Varying a minibinder against Listeria thiol peroxidase

The surface covered by this binder lies on thiol peroxidase from Listeria monocytogenes serotype 4b. Much of it is made of loops, with contributions from helices and strands, and it mixes exposed phenylalanines and leucines with charged side chains and accessible backbone groups.

Target sequence: MTQVTFKHNPVTLVGTERKVGDKAPNFTVVNRDLEEVTLHDYDGKVRLISVVPSIDTSVCSTQTRKFNEEASNLDNTVVLTISVDLPFAQKKWCAAEGLPNAITLSDHRDLSFGEAYGVVMKELRLLARSVFVVNAAGEIVYTEVVPEGSDHPNYEAAIEAAKKA

Starting binder, 66 residues: HLSAAERERRLYEGYERAFVSFRRLRAEGGMTLEELARAVMRENPGFSPEYYRVAAPQFAFILDDQ

The two are predicted to dock like this:
Amino acid sequence: MTQVTFKHNPVTLVGTERKVGDKAPNFTVVNRDLEEVTLHDYDGKVRLISVVPSIDTSVCSTQTRKFNEEASNLDNTVVLTISVDLPFAQKKWCAAEGLPNAITLSDHRDLSFGEAYGVVMKELRLLARSVFVVNAAGEIVYTEVVPEGSDHPNYEAAIEAAKKA
Amino acid sequence: HLSAAERERRLYEGYERAFVSFRRLRAEGGMTLEELARAVMRENPGFSPEYYRVAAPQFAFILDDQ
């Protein structure tokens, strides 16, 4: 059972931990139009999966903006921002942040993504700050679960992994 | 029978109202998280007690990170 911290308080991660080289497990999440979306809807593309605990926090805003500004322009690459925020909250946030083209996906219904990728914070029912890169063939080529959730992920490493995917 | 969109909107609005209550009540001080969950439920009835028990630590998490 993996443990991370948020503001130095321990939080327990549950679900299936993933490693580089794993076939990326599928998940079912909900977009801003309340349509179901799966990993396989993006088959053939490099998928930078940016996971945030809540879009209402400043680190989450920076994480979302940075990946969308720096990685969404990469060839054959899509940035997917996943949180348990309700779809209406994600839609409102994208409009307010001036990121209308950001792809936000909600794991709120059943934690399908969080369980499959081992990033559910048990005590909070939120997703731990993390980044996964899945190549066009569906293999995980980068994993990062941020050990202290109030810290930023390694943006440069994640973007470099997406470039090489 | 509510549409999927109406159900999601009601969830969103209910969560937002509960958050506003939680923020105000916590700022008054003197309550544990469990006490806050119950107080928020009293001000914003409409969900199960378990809903508020799950939501309250999320609200604290969000506020503490702001």
């Amino acid at each position: 059972m993996t443990q991370v911290t948020f503001k130095h308080n321990p939080v327990t991660l549950v679900g299936t931990e993933r490693k580089v080289g794993d076939k990326a497990p599928n998940f079912t999440v909900v977009n801003r139009d309340l349509e179901e979306v799966t990993l396989h809807d993006y088959d053939g593309k490099v998928r930078l999966i940016s996971v945030v605990p809540s879009i209402d926090t400043s680190v989450c805003s920076t994480q979302t903006r940075k990946f969308n500004e720096e990685a969404s322009n990469l060839d054959n690459t899509v940035v997917l921002t996943i949180s348990v925020d309700l779809p209406f909250a994600q839609k409102k946030w994208c409009a307010a942040e001036g990121l209308p083209n950001a792809i936000t996906l909600s794991d709120h219904r059943d934690l399908s993504f969080g369980e499959a990728y081992g990033v559910v914070m048990k005590e909070l029912r939120l997703l731990a700050r993390s980044v996964f890169v899945v190549n066009a063939a569906g293999e995980i080529v980068y994993t990062e679960v941020v050990p202290e959730g109030s810290d930023h992920p390694n943006y440069e490493a994640a973007i470099e992994a997406a470039k090489k995917a | 029978h509510l549409s999927a969109a109406e159900r999601e909107r009601r969830l969103y609005e209910g969560y937002e109202r509960a958050f506003v209550s939680f923020r105000r009540l916590r700022a008054e001080g003197g309550m544990t998280l469990e006490e806050l969950a119950r107080a928020v439920m009293r001000e914003n009835p409409g969900f199960s007690p378990e809903y508020y028990r799950v939501a309250a630590p999320q609200f604290a998490f969000i506020l503490d990170d702001q």

The binder met this surface with its first and third helices. Each variant was built on the best design so far and compared with it. All structures and outcomes here were model predictions, and none was tested in an experiment.

1. The first change was phenylalanine 61 to valine, in the third helix, where the ring lay against target Phe6, Pro53, Met121, Leu124 and Leu126. This binder was predicted to be a weaker hit than the start. Val61 reached only Phe6 and Leu124, which suggested that a short side chain could not fill this hydrophobic patch.

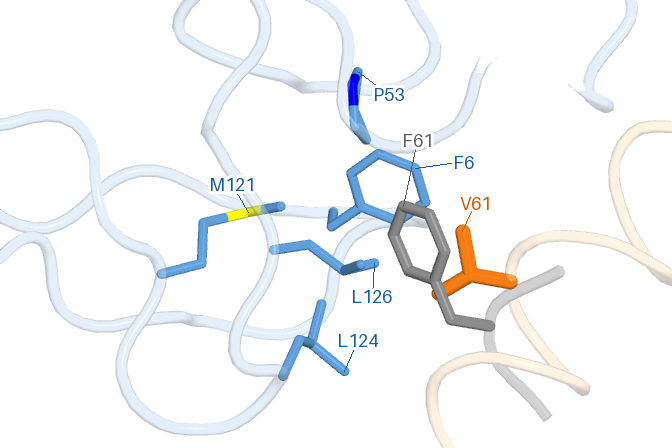
Phenylalanine 61 to valine, with the old side chain gray, the new one orange, and target Phe6, Pro53, Met121, Leu124 and Leu126 blue. Each close-up shows one of several predicted models, with close polar atoms joined by dashes; the description keeps to bonds found in a majority of the models.

2. Changing glutamine 58 to arginine replaced a third-helix residue that hydrogen-bonded to the backbone of target Leu124 and Arg125 and touched Leu126. The modelled interface was far less stable. No reliable bound structure emerged, perhaps because long, charged arginine could not fit where a neutral amide had paired with the backbone.

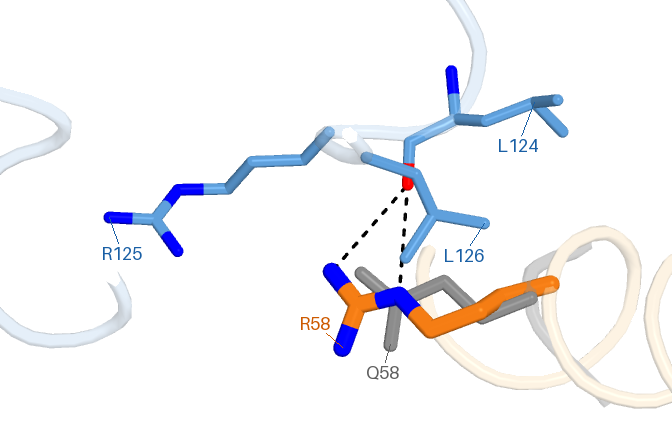
Glutamine 58 to arginine, beside target Leu124, Arg125 and Leu126.

3. In the first helix, tyrosine 12 to phenylalanine removed a hydroxyl that bonded to target Lys92, from a ring resting on Phe88 and Ala89. The complex was predicted to hold about as tightly as before, and the change was not kept. The new ring touched all three residues, so the hydroxyl appeared dispensable.

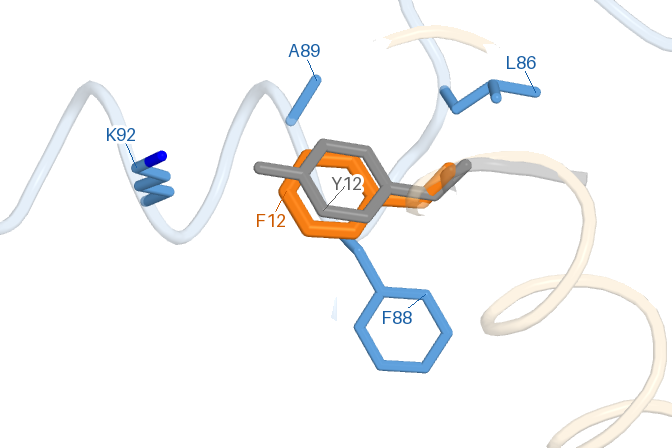
Tyrosine 12 to phenylalanine, near target Phe88, Ala89 and Lys92.

4. Next came glutamate 8 to leucine. This first-helix glutamate formed a salt bridge with target Arg109, hydrogen-bonded to His108 and leaned on Leu34 and Phe88. In silico, the change lowered affinity sharply. The binder could not be placed with confidence, probably because leucine offered neither a charge nor a hydrogen-bonding side chain.

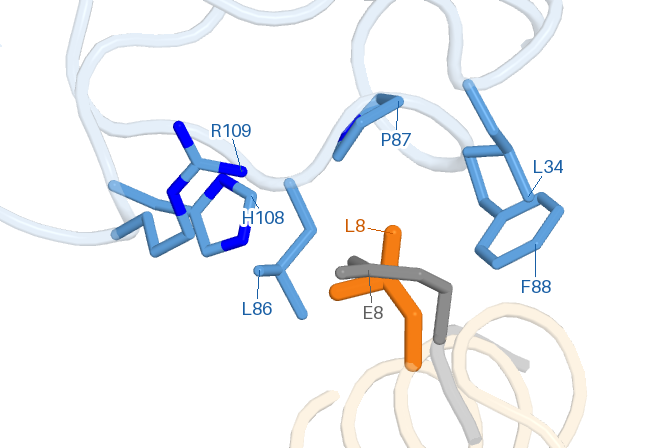
Glutamate 8 to leucine, among target Leu34, Phe88, His108 and Arg109.

5. Aspartate 65 to valine altered the end of the third helix, where the aspartate touched target Phe6 and hydrogen-bonded to Thr57. Estimated affinity was close to that of the start, which remained the best design so far. Valine lost the hydrogen bond but still touched both residues, suggesting that this bond contributed little on balance.

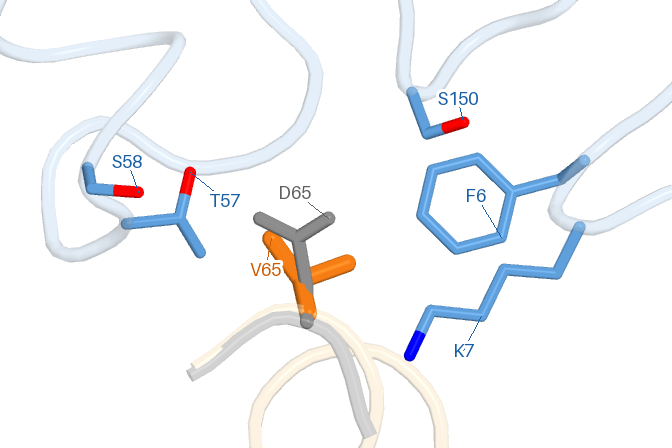
Aspartate 65 to valine, near target Phe6, Thr57 and Ser58.

6. This variant combined leucine 11 to alanine, tyrosine 12 to glutamine and isoleucine 62 to leucine. The old residues respectively grazed target Leu86, met Phe88, Ala89 and Lys92, and rested on Ser54. The prediction marked it as a much worse binder. It had no dependable bound structure; losing the aromatic ring was a plausible cause, though the changes could not be separated.

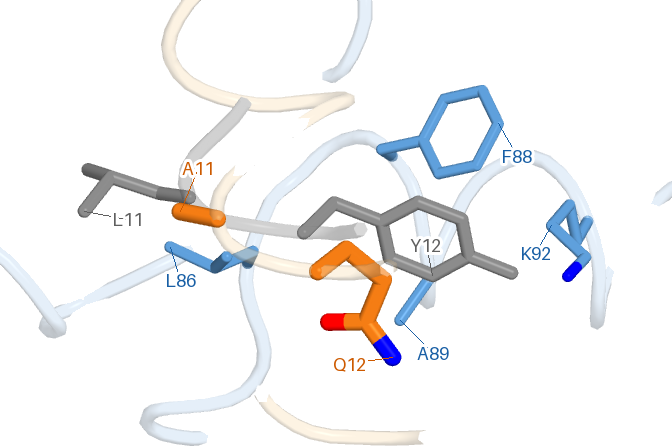
Tyrosine 12 to glutamine and leucine 11 to alanine, near target Leu86, Phe88, Ala89 and Lys92.

7. Tyrosine 12 to aspartate put a short acid in place of the ring that met target Phe88, Ala89 and Lys92. The result was a far weaker predicted hit, and its position on the target was uncertain. Since phenylalanine had been tolerated, the likely loss was the ring's packing, which any attraction to the target's lysine apparently could not replace.

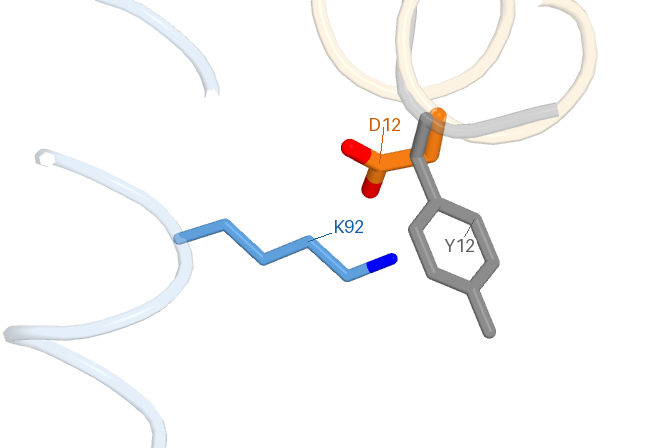
Tyrosine 12 to aspartate near target Lys92, with the old binder laid onto the new pose.

8. Glutamate 50 to proline, glutamine 58 to arginine and isoleucine 62 to leucine came together in the third helix. The glutamate had no steady partner, the glutamine held the target backbone at Leu124 and Arg125, and the isoleucine touched target Ser54. The computed interface was far less stable, with no trustworthy arrangement. The arginine had done similar damage alone and may have been enough here.

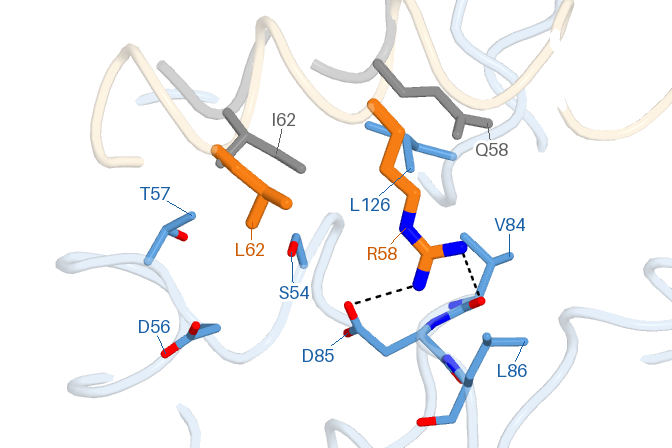
Glutamine 58 to arginine and isoleucine 62 to leucine, near target Ser54, Thr57, Leu86 and Leu126.

9. Arginine 9 to methionine changed a first-helix residue lying against target Phe88. The complex was predicted to bind more tightly, and it became the best design so far. Met9 kept that contact and binder Tyr15 gained one with target Leu86, although binder Tyr12 lost its hydrogen bond to target Lys92. A flexible, nonpolar chain may have suited the target's ring in this setting.

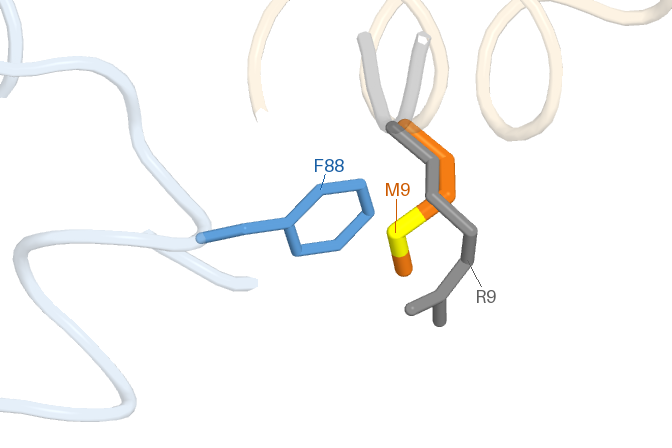
Arginine 9 to methionine, beside target Phe88.

10. With Met9 carried forward, aspartate 64 to glutamine changed a third-helix residue whose backbone hydrogen-bonded to target Lys7. Computed affinity fell steeply, and no convincing complex formed. A backbone contact alone did not explain such sensitivity to the side chain.

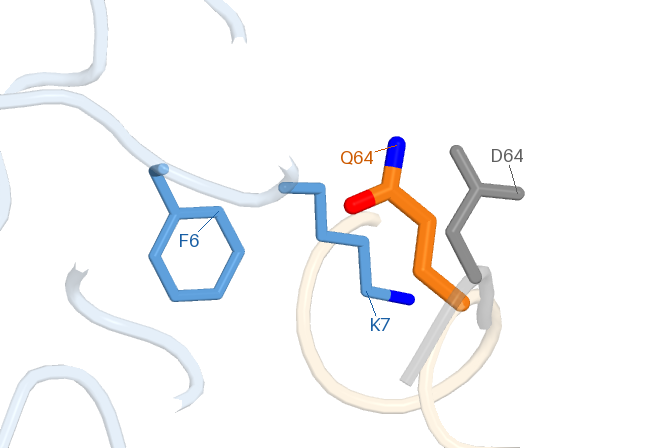
Aspartate 64 to glutamine, near target Phe6 and Lys7.

11. Aspartate 65 to asparagine neutralized a residue that now touched target Thr57 and hydrogen-bonded to Ser58. This variant's affinity was estimated to be higher, and the change was kept alongside Met9. Asn65 lay against target Phe6 and Thr57 and made a backbone-to-backbone hydrogen bond with Ser58. Valine had also removed the charge, without benefit in the starting design, so the amide's shape or polarity probably mattered.

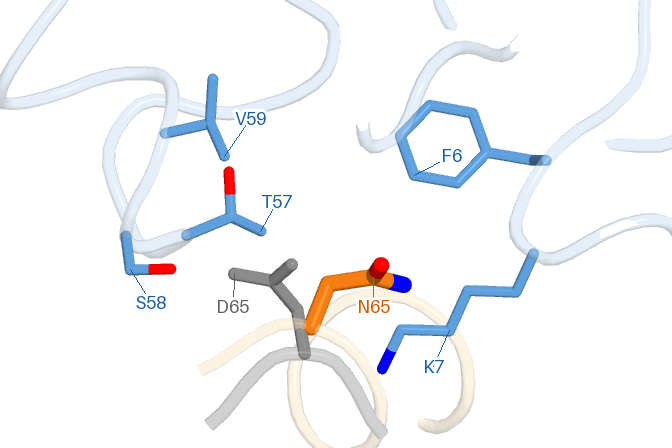
Aspartate 65 to asparagine, near target Phe6, Thr57 and Ser58.

12. Valine 54 to tyrosine, glutamine 58 to valine and phenylalanine 61 to glutamine reworked the third helix. These positions respectively met target Arg125, the backbone of its loop, and the patch around Phe6 and Leu124. Together the changes made predicted binding much worse. No reliable structure resulted, plausibly because a hydrogen-bonding position became nonpolar while a hydrophobic one became polar.

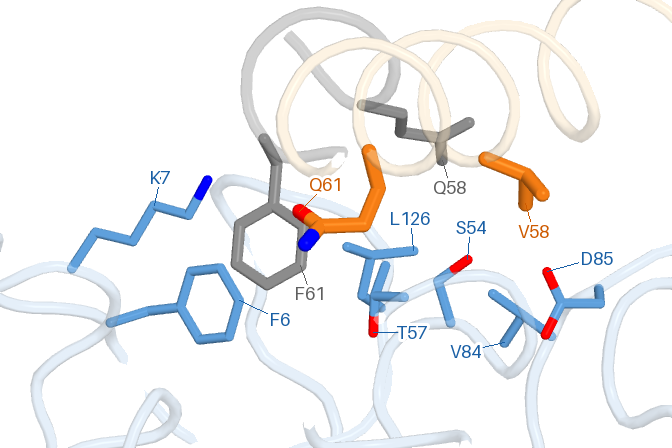
Phenylalanine 61 to glutamine and glutamine 58 to valine, near target Phe6, Ser54, Thr57 and Leu126.

13. The first helix received glutamate 8 to glutamine, methionine 9 to valine and tyrosine 15 to phenylalanine. Their target partners had included Arg109, Phe88 and Leu86, respectively. This binder was a weaker predicted hit than the best design so far. Gln8 kept the hydrogen bond to target His108 but lost the salt bridge, Val9 still touched target Phe88, and Phe15 had no steady contact. The missing charge was one likely contributor.

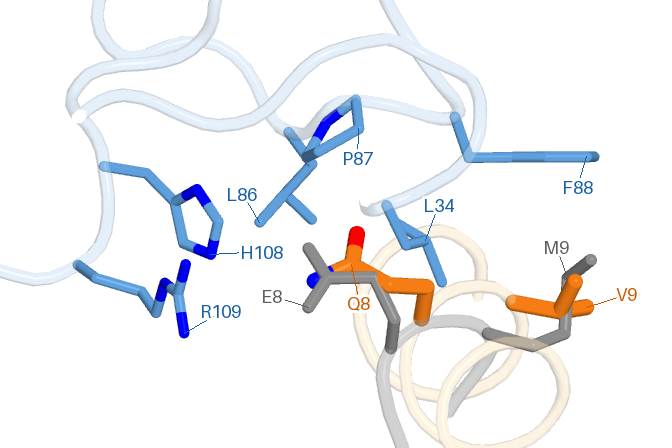
Glutamate 8 to glutamine and methionine 9 to valine, near target Phe88, His108 and Arg109.

14. Isoleucine 62 to leucine was then tried alone, at a position that only brushed target Ser54, Asp56 and Thr57. The modelled interface was about as stable as before, and isoleucine stayed. Leucine likewise skimmed Ser54 and Thr57, suggesting a loose fit and making it an unlikely main cause of the losses in variants 6 and 8.

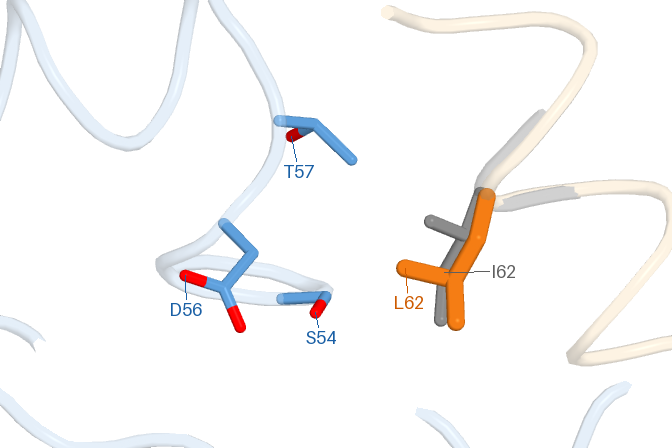
Isoleucine 62 to leucine, beside target Ser54, Asp56 and Thr57.

15. Glutamate 8 to glutamine, glutamine 58 to aspartate and isoleucine 62 to arginine spanned both contact helices. The old residues respectively paired with target Arg109, bonded to the Leu124 and Arg125 backbone, and lay lightly by Ser54. The complex was predicted to bind far less tightly. Its geometry was uncertain, perhaps because polar anchors on both helices were disturbed at once.

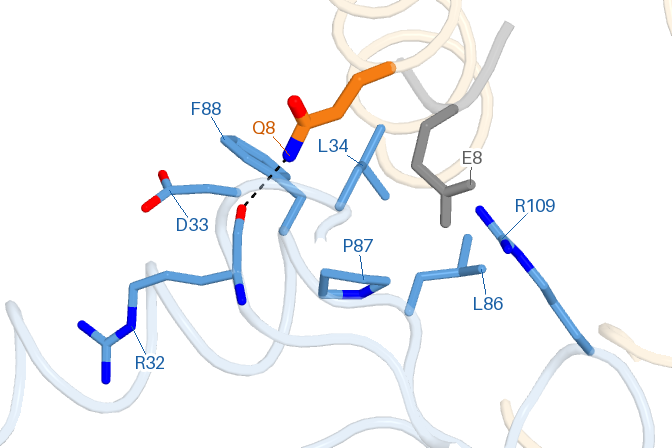
Glutamate 8 to glutamine, near target Leu34, Phe88 and Arg109.

16. Alanine 5 to valine, methionine 9 back to arginine and tyrosine 15 to arginine all fell in the first helix. The alanine grazed target Leu34 and Phe88, the methionine touched Phe88, and the tyrosine touched Leu86. The prediction marked this binder as slightly better, and all three changes were carried forward. Val5 settled against target Leu34, both arginines kept their predecessors' contacts, and binder Leu11 reached target Leu86. Added packing may have helped, but no single change could be credited.

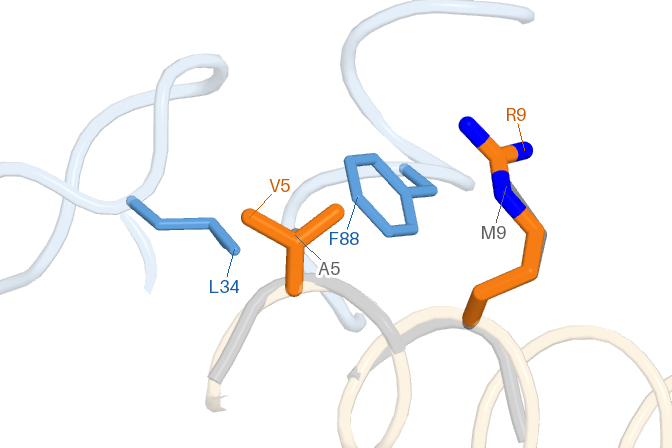
Alanine 5 to valine and methionine 9 to arginine, beside target Leu34 and Phe88.

17. Valine 5 to leucine lengthened the side chain resting on target Leu34. The binder was a comparable hit in the predictions, so valine stayed. Leu5 also reached target Phe88, but the extra contact apparently brought no net gain.

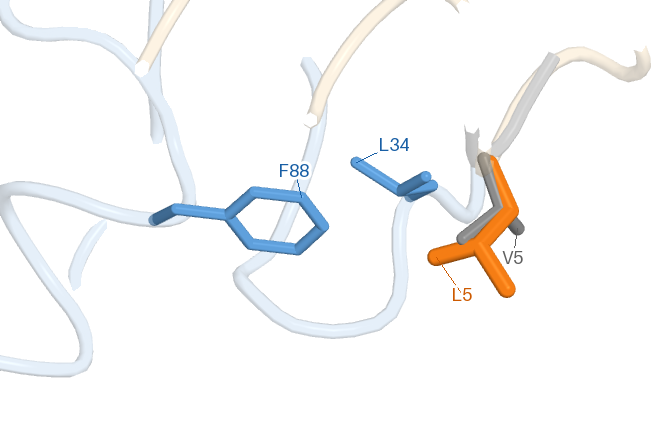
Valine 5 to leucine, beside target Leu34 and Phe88.

18. Arginine 9 to methionine, leucine 11 to isoleucine and phenylalanine 61 to valine changed residues touching target Phe88, Leu86 and the patch around Pro53, respectively. The interface was predicted to be less stable. Met9 and Ile11 kept their partners, but Val61 missed target Pro53, and binder Glu8 lost its bonds to target His108 and Arg109. The valine was a likely contributor, given variant 1.

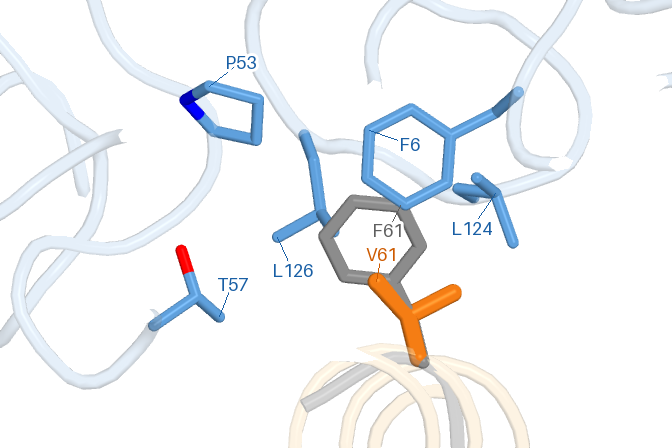
Phenylalanine 61 to valine, among target Phe6, Pro53, Leu124 and Leu126.

19. Arginine 9 to methionine was tried alone again, still facing target Phe88. This time the complex was expected to bind about as tightly as the best design so far, and arginine stayed. Methionine made the same contact, so its earlier advantage seemed to depend on the rest of the binder, which had since changed at positions 5, 15 and 65.

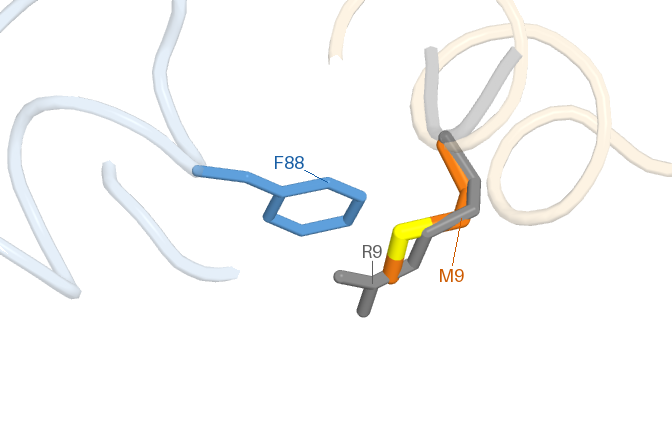
Arginine 9 to methionine, next to target Phe88.

The best design overall was variant 16, predicted to bind far better than the start and modelled with a confident interface. Its net changes were alanine 5 to valine, tyrosine 15 to arginine and aspartate 65 to asparagine.

Final sequence: HLSAVERERRLYEGRERAFVSFRRLRAEGGMTLEELARAVMRENPGFSPEYYRVAAPQFAFILDNQ

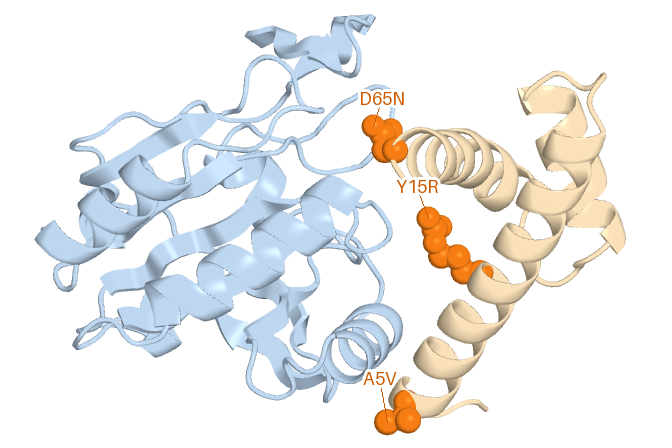
The whole final complex, with the target pale blue, the binder pale orange and side chains that differ from the start as orange spheres.

On the binder's first helix, the predictions favored glutamate at position 8, facing target His108 and Arg109, and an aromatic ring at 12, against target Phe88 and Ala89. On the third, they favored glutamine at 58 for the target's loop backbone, phenylalanine at 61 for the hydrophobic patch, aspartate at 64, and asparagine at 65 beside target Thr57 and Ser58. There was more freedom at 5 (valine or leucine), 9 (arginine or methionine, depending on context) and 62 (isoleucine or leucine). They argued against removing the charge at 8, losing the ring at 12 or 61, replacing the glutamine at 58, or putting glutamine at 64.